# Variants of a minibinder against a putative cobalamin binding protein

The target was a putative cobalamin binding protein from Methanolobus.

Target sequence: MESEKPLFQKILQKARESILNFDTIEAESAVREAVDAGMDPVDLIELGFIEGMKEIGDQYEKGDVPLLHIFAASRIMEKGVSLLKCCANENKLELKMFGSIAMNT

Starting binder sequence: MSRSERFKILREKIISAVELLKKRKAAAKEPDEDLDMLLPIYTELRDSMNYFHNNIDPDDDVLGLINLIALAEHLLALLDRYLREQ

Predicted structure:
């Protein structure tokens, strides 16, 4: 599991914080850093963004945040996942121009 | 249970949640701030899940599948909590 590396942990924490702070720029930064570091995109979603979603859900259950914050957090996650998919597609297209077999295996 | 099987179950639950929220909004005698916020959120997710179901091979968009499952689980838990507090 790639989450044990110090760099990966910083990136995962950034993804979690982007949800909690409703910060699109931070989410996009976490995505780009994860791609550059070679992190499994499933790990970024599950250990980063989804952990942030669980935390804000817990805050709502305790009465610490209003319902609107749940909606705002889900919008940040959707934006982060959308960028992550675009980054994966861009890498496939670029490698297809120079030799796409390595990307498809 | 595979992600594809989980998605199908959650999609049906989200469809039912939208219908429940519509019924509550229609029965309300005055505008309800919570229903006015919740209904569009669940409707948007329903529409996204329907689009994925009808147009996307789950093997071709694993990240999209994971995202929709997570959002559906989150919103269904939220709805259960909201209904218990009413």
């Amino acid at each position: 599991m790639e989450s044990e590396k110090p760099l990966f942990q910083k990136i995962l924490q950034k993804a979690r914080e982007s949800i909690l702070n409703f910060d699109t720029i931070e989410a996009e930064s976490a995505v780009r850093e994860a791609v550059d570091a070679g992190m499994d995109p499933v790990d970024l979603i599950e250990l980063g963004f989804i952990e942030g979603m669980k935390e804000i859900g817990d805050q709502y259950e305790k009465g610490d945040v209003p319902l609107l914050h749940i909606f705002a957090a889900s919008r940040i996650m959707e934006k982060g996942v959308s960028l992550l998919k675009c980054c994966a597609n861009e890498n496939k297209l670029e490698l297809k121009m120079f030799g796409s077999i390595a990307m498809n295996t | 249970m595979s992600r594809s099987e989980r998605f199908k179950i959650l999609r049906e639950k989200i469809i039912s949640a939208v219908e429940l929220l519509k019924k509550r909004k229609a029965a309300a005698k005055e505008p309800d701030e919570d229903l006015d916020m919740l209904l569009p959120i669940y409707t948007e997710l329903r529409d996204s899940m329907n689009y994925f179901h009808n147009n996307i091979d789950p093997d071709d968009d694993v990240l999209g599948l994971i995202n929709l499952i997570a959002l559906a689980e989150h919103l269904l838990a939220l709805l259960d909590r909201y209904l218990r507090e009413q």

All structures and binding outcomes below were computed, and none was measured experimentally.

## Round 1: D61N

Variant D61N, modelled against the target, showed a loss in predicted affinity relative to the starting design, which remained the incumbent. Asp61, in a binder loop, had formed a salt bridge with target Lys85. Asparagine has nearly the same shape but no charge, suggesting that the charge mattered, although the variant could not be placed reliably enough to read its contacts.

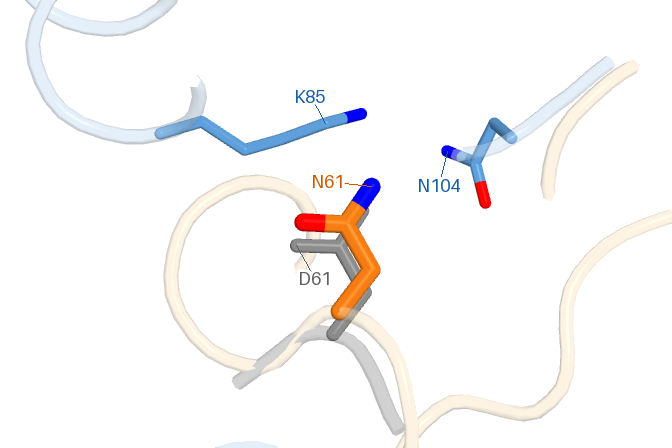
The D61N site with target Lys85 and Asn104, showing the old side chain in gray, the new one in orange and target residues in blue. In every panel, a dashed line is a polar contact in that particular model; the discussion ignores those that don't recur across predictions.

## Round 2: L63R

When L63R was applied, binding was predicted to weaken sharply. Leu63, on binder helix 3, had nestled against target Pro41, Val42, Ile45, Leu84 and Lys85. The variant gave no dependable binding geometry, but a long, positively charged side chain was probably ill suited to a largely hydrophobic patch bordered by a lysine. Leucine was retained.

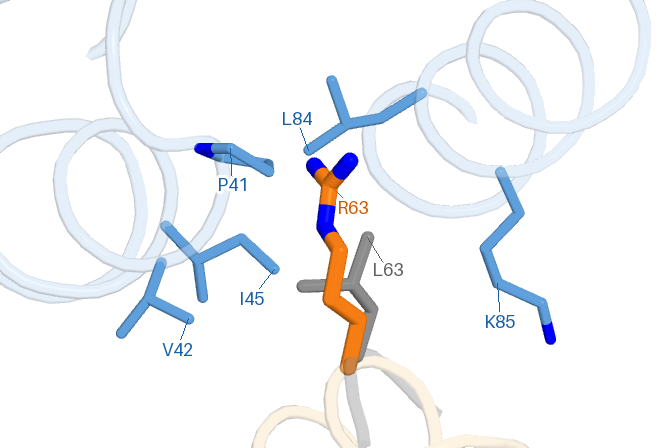
L63R, with the variant superimposed on the earlier design's pose, beside target Pro41, Val42, Ile45, Leu84 and Lys85.

## Round 3: I41Y

With I41Y in place, the binder was predicted to outbind the incumbent by a wide margin. Ile41, on binder helix 2, had touched only target Phe71, whereas tyrosine reached both Phe71 and Arg75 of the target. An aromatic ring offers a broad face to neighbouring rings and to arginine, which plausibly explained the gain, even though binder Leu78 lost contact with target Ile70. The I41Y variant became the incumbent.

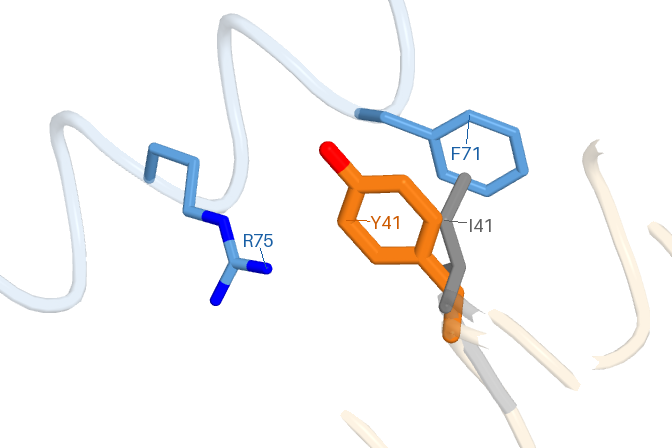
I41Y beside target Phe71 and Arg75.

## Round 4: A70M and R81K

A70M with R81K yielded a binder expected to grip the target less firmly than the incumbent. On binder helix 3, Met70 kept the alanine's contact with target Ile50 and extended to target Met53 and Met77. Further along that helix, Lys81 still lay against target Tyr60 and Glu61 but lacked the arginine's salt bridge to the latter. Binder His74 also lost target Ile70, while binder Asp34 and Leu78 gained target Leu67 and Ile70, respectively. The added packing apparently did not offset the losses, but neither mutation could be blamed alone, and neither was kept.

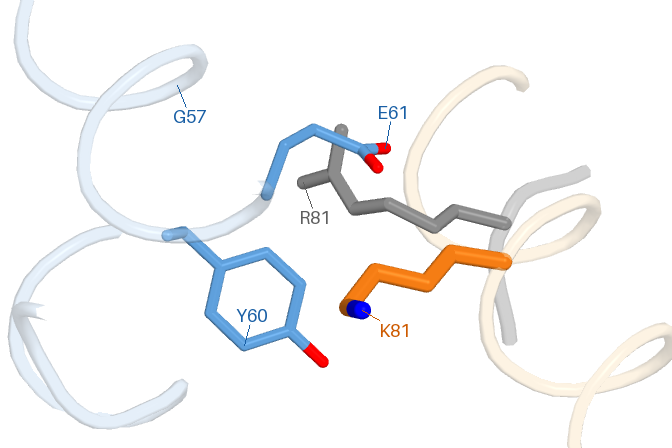
R81K beside target Gly57, Tyr60 and Glu61.

## Round 5: L63P

Carrying L63P, the design was predicted to be a far weaker binder than the incumbent and was set aside. Its position on the target was too uncertain to assign contacts. Proline lacks the reach that let binder Leu63 cover the hydrophobic patch around target Ile45 and Leu84, and it may also have distorted binder helix 3.

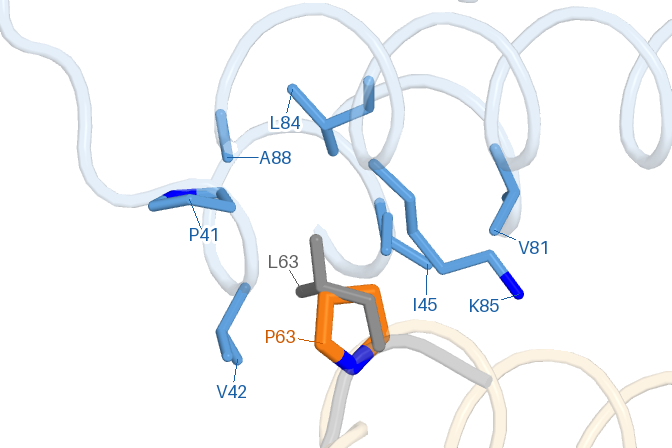
L63P among target Pro41, Val42, Ile45, Val81, Leu84, Lys85 and Ala88.

## Round 6: L63I and R81T

When L63I and R81T were modelled together, the variant came out behind the incumbent. Binder Ile63 held on to target Pro41, Leu84 and Lys85 but no longer reached Val42 or Ile45, hinting that shape mattered here as well as hydrophobicity. Binder Thr81 touched target Tyr60 and Glu61 but could not form the salt bridge. Binder Arg3, Tyr41 and Leu71 also lost their respective links to target Glu46, Arg75 and Ser74, although binder Leu78 regained target Ile70. The cost could not be divided between the mutations, and both were dropped.

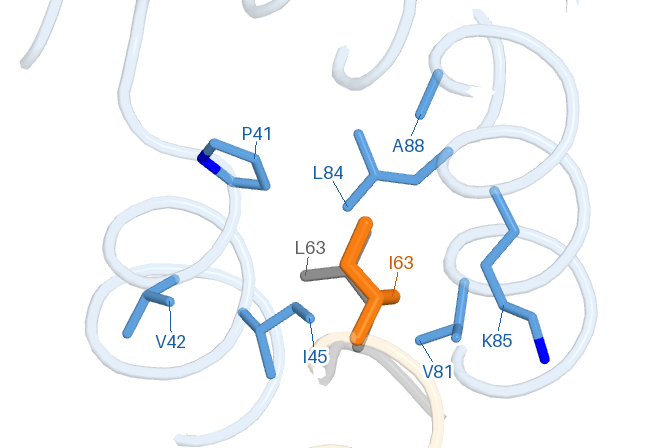
L63I among target Pro41, Val42, Ile45, Val81, Leu84, Lys85 and Ala88.

## Round 7: G64I and R81K

The variant combining G64I and R81K showed a loss in computed affinity. Gly64, on binder helix 3, had only grazed target Lys85, and isoleucine made fuller contact with it. Binder Asp34 and Leu78 picked up target Leu67 and Ile70, but binder Lys81 again lacked the salt bridge to target Glu61. As in round 4, more packing did not ensure a better prediction, and the separate effects stayed unresolved. The incumbent was unchanged.

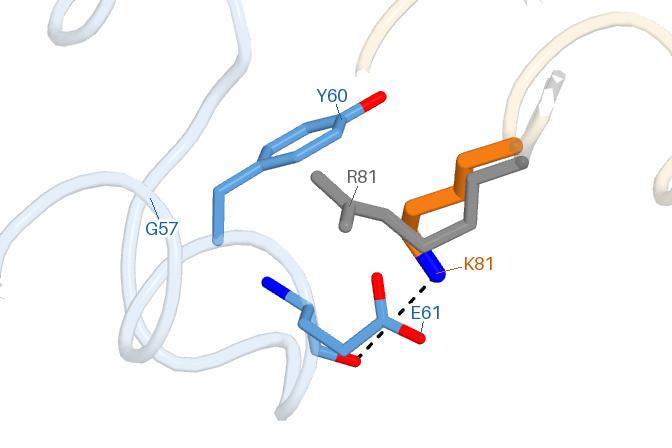
The R81K site with target Gly57, Tyr60 and Glu61.

## Round 8: M37W

When M37W was applied, the hold on the target was predicted to weaken. Met37, on binder helix 2, had spanned target Leu67, Leu68 and Phe71, and tryptophan gave up the first of these. A flexible methionine probably followed this surface better than a bulky, rigid ring. New contacts from binder Asp34 to target Leu67 and from binder Leu78 to target Ile70 evidently did not compensate, and methionine stayed.

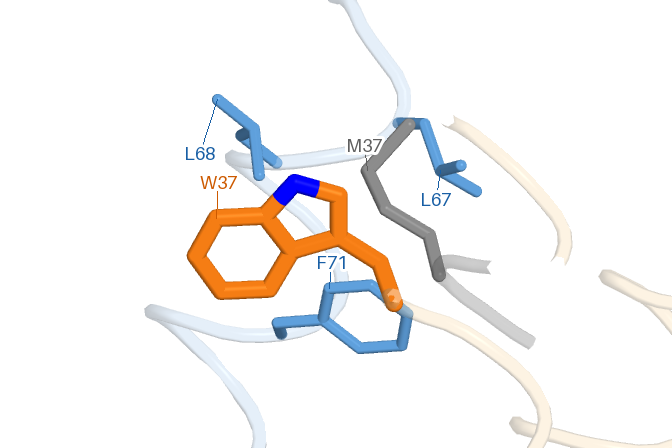
M37W beside target Leu67, Leu68 and Phe71.

## Round 9: E44H

With E44H in place, the modelled binder appeared to underperform the incumbent. Glu44, on binder helix 2, had formed a salt bridge with target Arg75 while lying near the similarly charged target Glu78. Histidine made no persistent contact with the target, and binder Tyr41 lost target Arg75 as well. These interactions seemed to be worth more than relief from the repulsion, and the mutation was discarded.

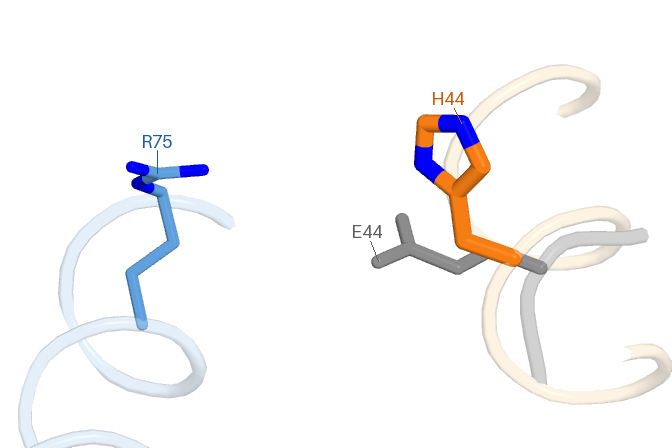
E44H beside target Arg75.

## Round 10: E44D

E44D yielded a binder predicted to grip the target less firmly than the incumbent. Aspartate preserved the negative charge at binder position 44, yet the salt bridge to target Arg75 disappeared, along with that arginine's contact with binder Tyr41. Being one methylene shorter, aspartate probably could not deliver its charge far enough. Glutamate was kept.

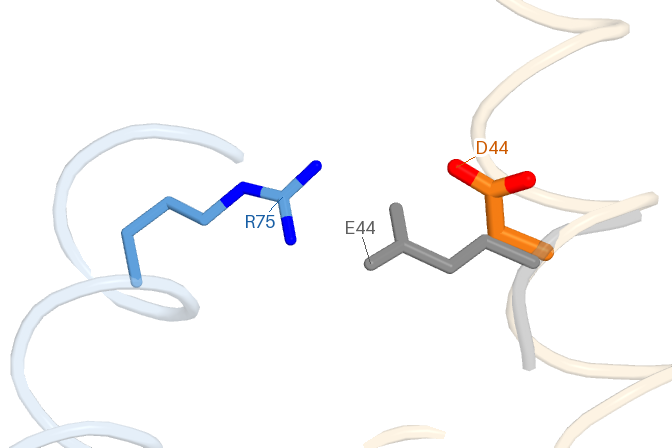
E44D beside target Arg75.

## Round 11: Y41M and H74V

Carrying Y41M and H74V, the design was expected to be a weaker binder than the incumbent. Binder Met41 touched target Phe71 but not Arg75, as the original isoleucine had. On binder helix 3, His74 had lain against target Met53 and Ile70, and the smaller valine reached only the methionine. Either loss could have contributed, despite added contacts from binder Asp34 and Leu78 to target Leu67 and Ile70. Neither mutation was carried forward.

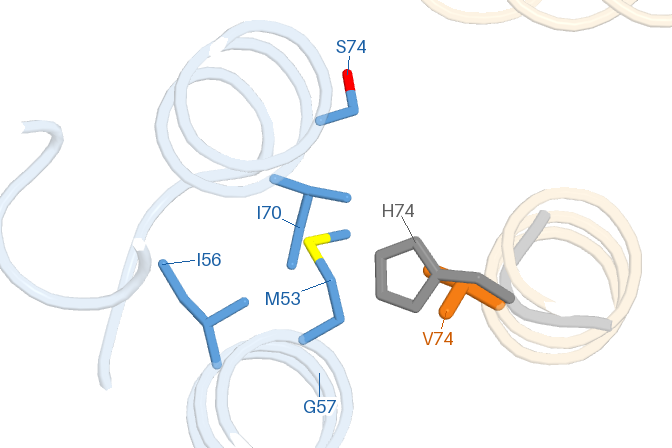
H74V among target Met53, Ile56, Gly57, Ile70 and Ser74.

## Round 12: R3K

When R3K was modelled, it came out behind the incumbent. Arg3, on binder helix 1, had formed a salt bridge with target Glu46, and lysine did the same, so the contacts did not explain the result. Arginine, which can pair with a carboxylate more extensively than lysine can, was retained.

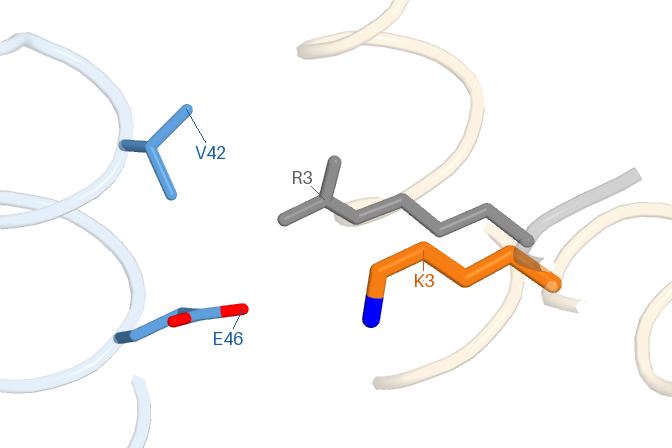
R3K beside target Val42 and Glu46.

## Round 13: S48K

Variant S48K, modelled against the target, showed a gain in predicted affinity. Ser48, on binder helix 2, had made no lasting contact, whereas the longer lysine formed a salt bridge with target Glu78. That attraction presumably outweighed the lysine's proximity to the positive charge of target Arg75. Binder Leu78 also regained target Ile70. The variant, now carrying I41Y and S48K, became the incumbent.

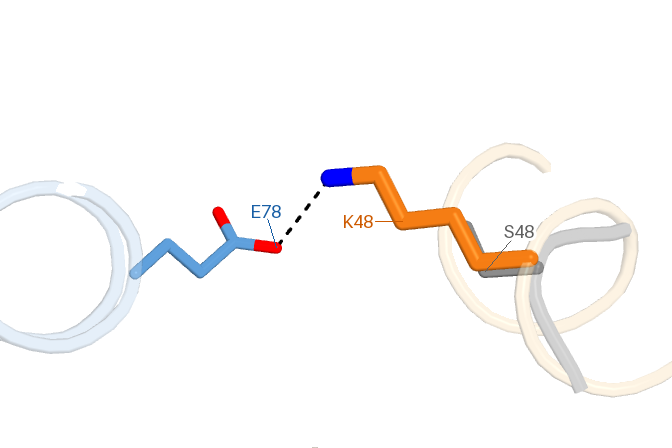
S48K beside target Glu78.

## Round 14: E44R

When E44R was applied, binding was expected to weaken. Reversing the charge at binder position 44 replaced the salt bridge to target Arg75 with a likely repulsion. Binder Tyr41 lost its contact with that arginine, and binder Lys48 was no longer near it, consistent with the target side chain having been displaced. The incumbent stood.

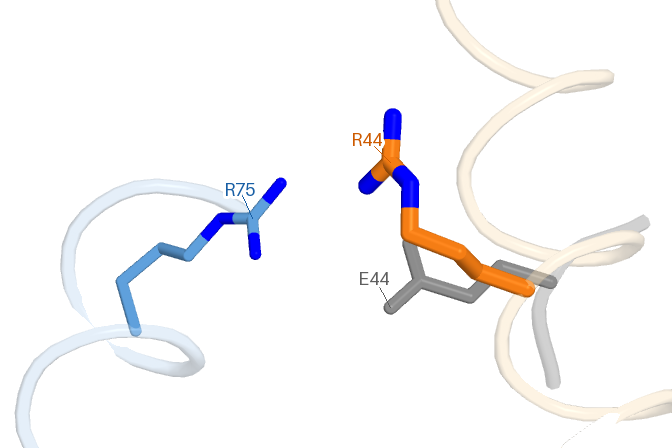
E44R beside target Arg75.

## Round 15: E44Y and L78K

With E44Y and L78K in place, the binder was predicted to underperform the incumbent. Binder Tyr44 leaned on target Glu78 and hydrogen bonded to it, but the salt bridge to target Arg75 was gone, as were the links from binder Tyr41 to target Arg75 and from binder Lys48 to target Glu78. On binder helix 3, Lys78 kept the leucine's contacts with target Tyr60 and Ile70 but exchanged target Leu67 and Phe71 for Gly57. Binder Ile66 and Leu75 gained target Ile45 and Phe71, respectively. The lost ion pairs and the new charge on a hydrophobic surface were both plausible causes, and the pair was dropped.

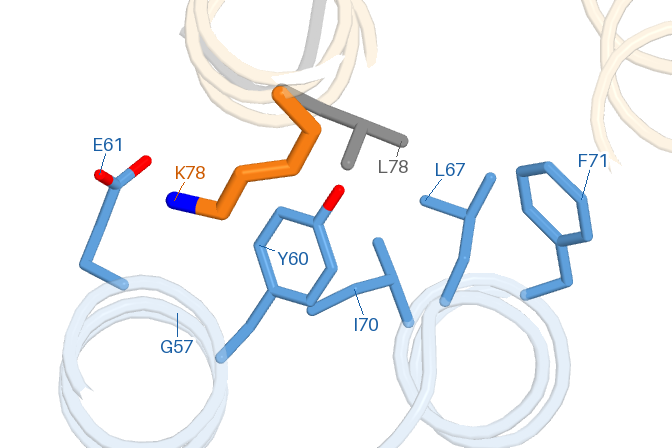
L78K among target Gly57, Tyr60, Glu61, Leu67, Ile70 and Phe71.

## Round 16: L78A and R81K

L78A with R81K yielded a binder predicted to grip the target far more firmly than the incumbent. Both mutated sites nevertheless lost contacts. Binder Ala78 kept target Tyr60 and Ile70 but not Leu67 or Phe71. Binder Lys81 stayed against target Tyr60 and Glu61, without the arginine's salt bridge to that glutamate or hydrogen bond to its backbone.

The gains lay elsewhere: binder Tyr42 met target Phe71, and binder His74 reached target Ile56 and hydrogen bonded to the backbone of target Ile70. A smaller side chain at position 78 may have let the binder settle closer. R81K had accompanied losses in rounds 4 and 7, but neither mutation was examined alone, so the credit belonged to the pair. Both entered the incumbent.

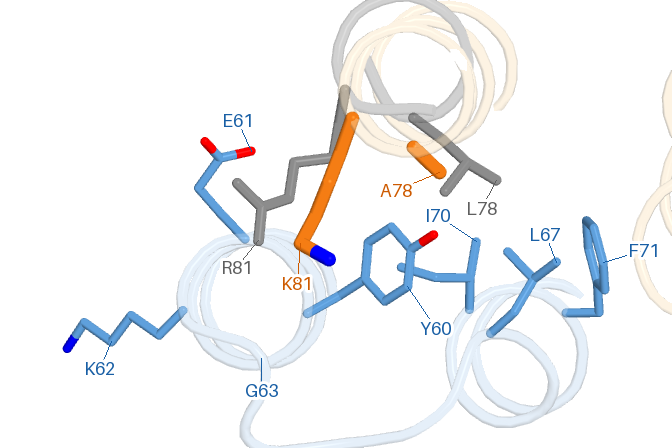
L78A and R81K among target Tyr60, Glu61, Leu67, Ile70 and Phe71.

## Round 17: L38S and Y41F

Carrying L38S and Y41F, the design was predicted to bind about as well as the incumbent, which was retained. On binder helix 2, Ser38 kept the leucine's contact with target Phe71 but lost target Leu67. Binder Phe41 touched target Phe71 and Arg75 just as tyrosine had. This suggested that the ring mattered more than its hydroxyl, although opposing effects of the two mutations could not be excluded.

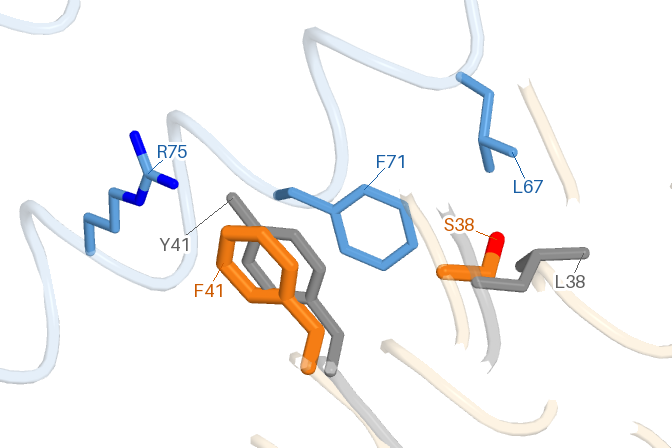
L38S and Y41F beside target Leu67, Phe71 and Arg75.

## Final design and target preferences

The best design overall was that of round 16, carrying I41Y, S48K, L78A and R81K. It was predicted to bind far better than the starting design, and its interface was modelled with confidence.

Final binder sequence: MSRSERFKILREKIISAVELLKKRKAAAKEPDEDLDMLLPYYTELRDKMNYFHNNIDPDDDVLGLINLIALAEHLLAALDKYLREQ

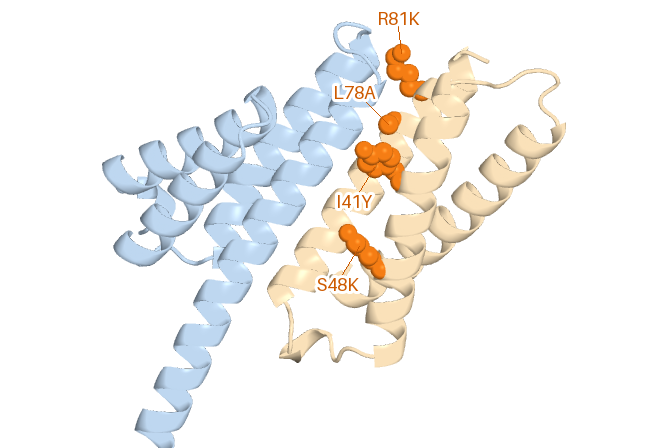
The whole final complex, with the target in pale blue, the binder in pale orange and side chains that differ from the start as orange spheres.

On binder helix 3, the predictions favored leucine at position 63 for the hydrophobic patch around target Ile45 and Leu84, and strongly disfavored arginine or proline there. Further along, they favored Ala78 together with Lys81, with binder His74 lying against target Met53, Ile56 and Ile70. On binder helix 2, they favored an aromatic ring at position 41 against target Phe71 and Arg75, and methionine over tryptophan at position 37.

Around these packed surfaces, the predictions favored complementary charges of suitable reach: binder Arg3 for target Glu46, binder Lys48 for target Glu78 and binder Asp61 for target Lys85. Glutamate was preferred to every replacement tried at binder position 44, although its salt bridge to target Arg75 was absent from the final model. By the same predictions, the changes to avoid were shortening, neutralizing or reversing the charge of that glutamate, removing the charge at binder position 61 and substituting lysine at binder position 3.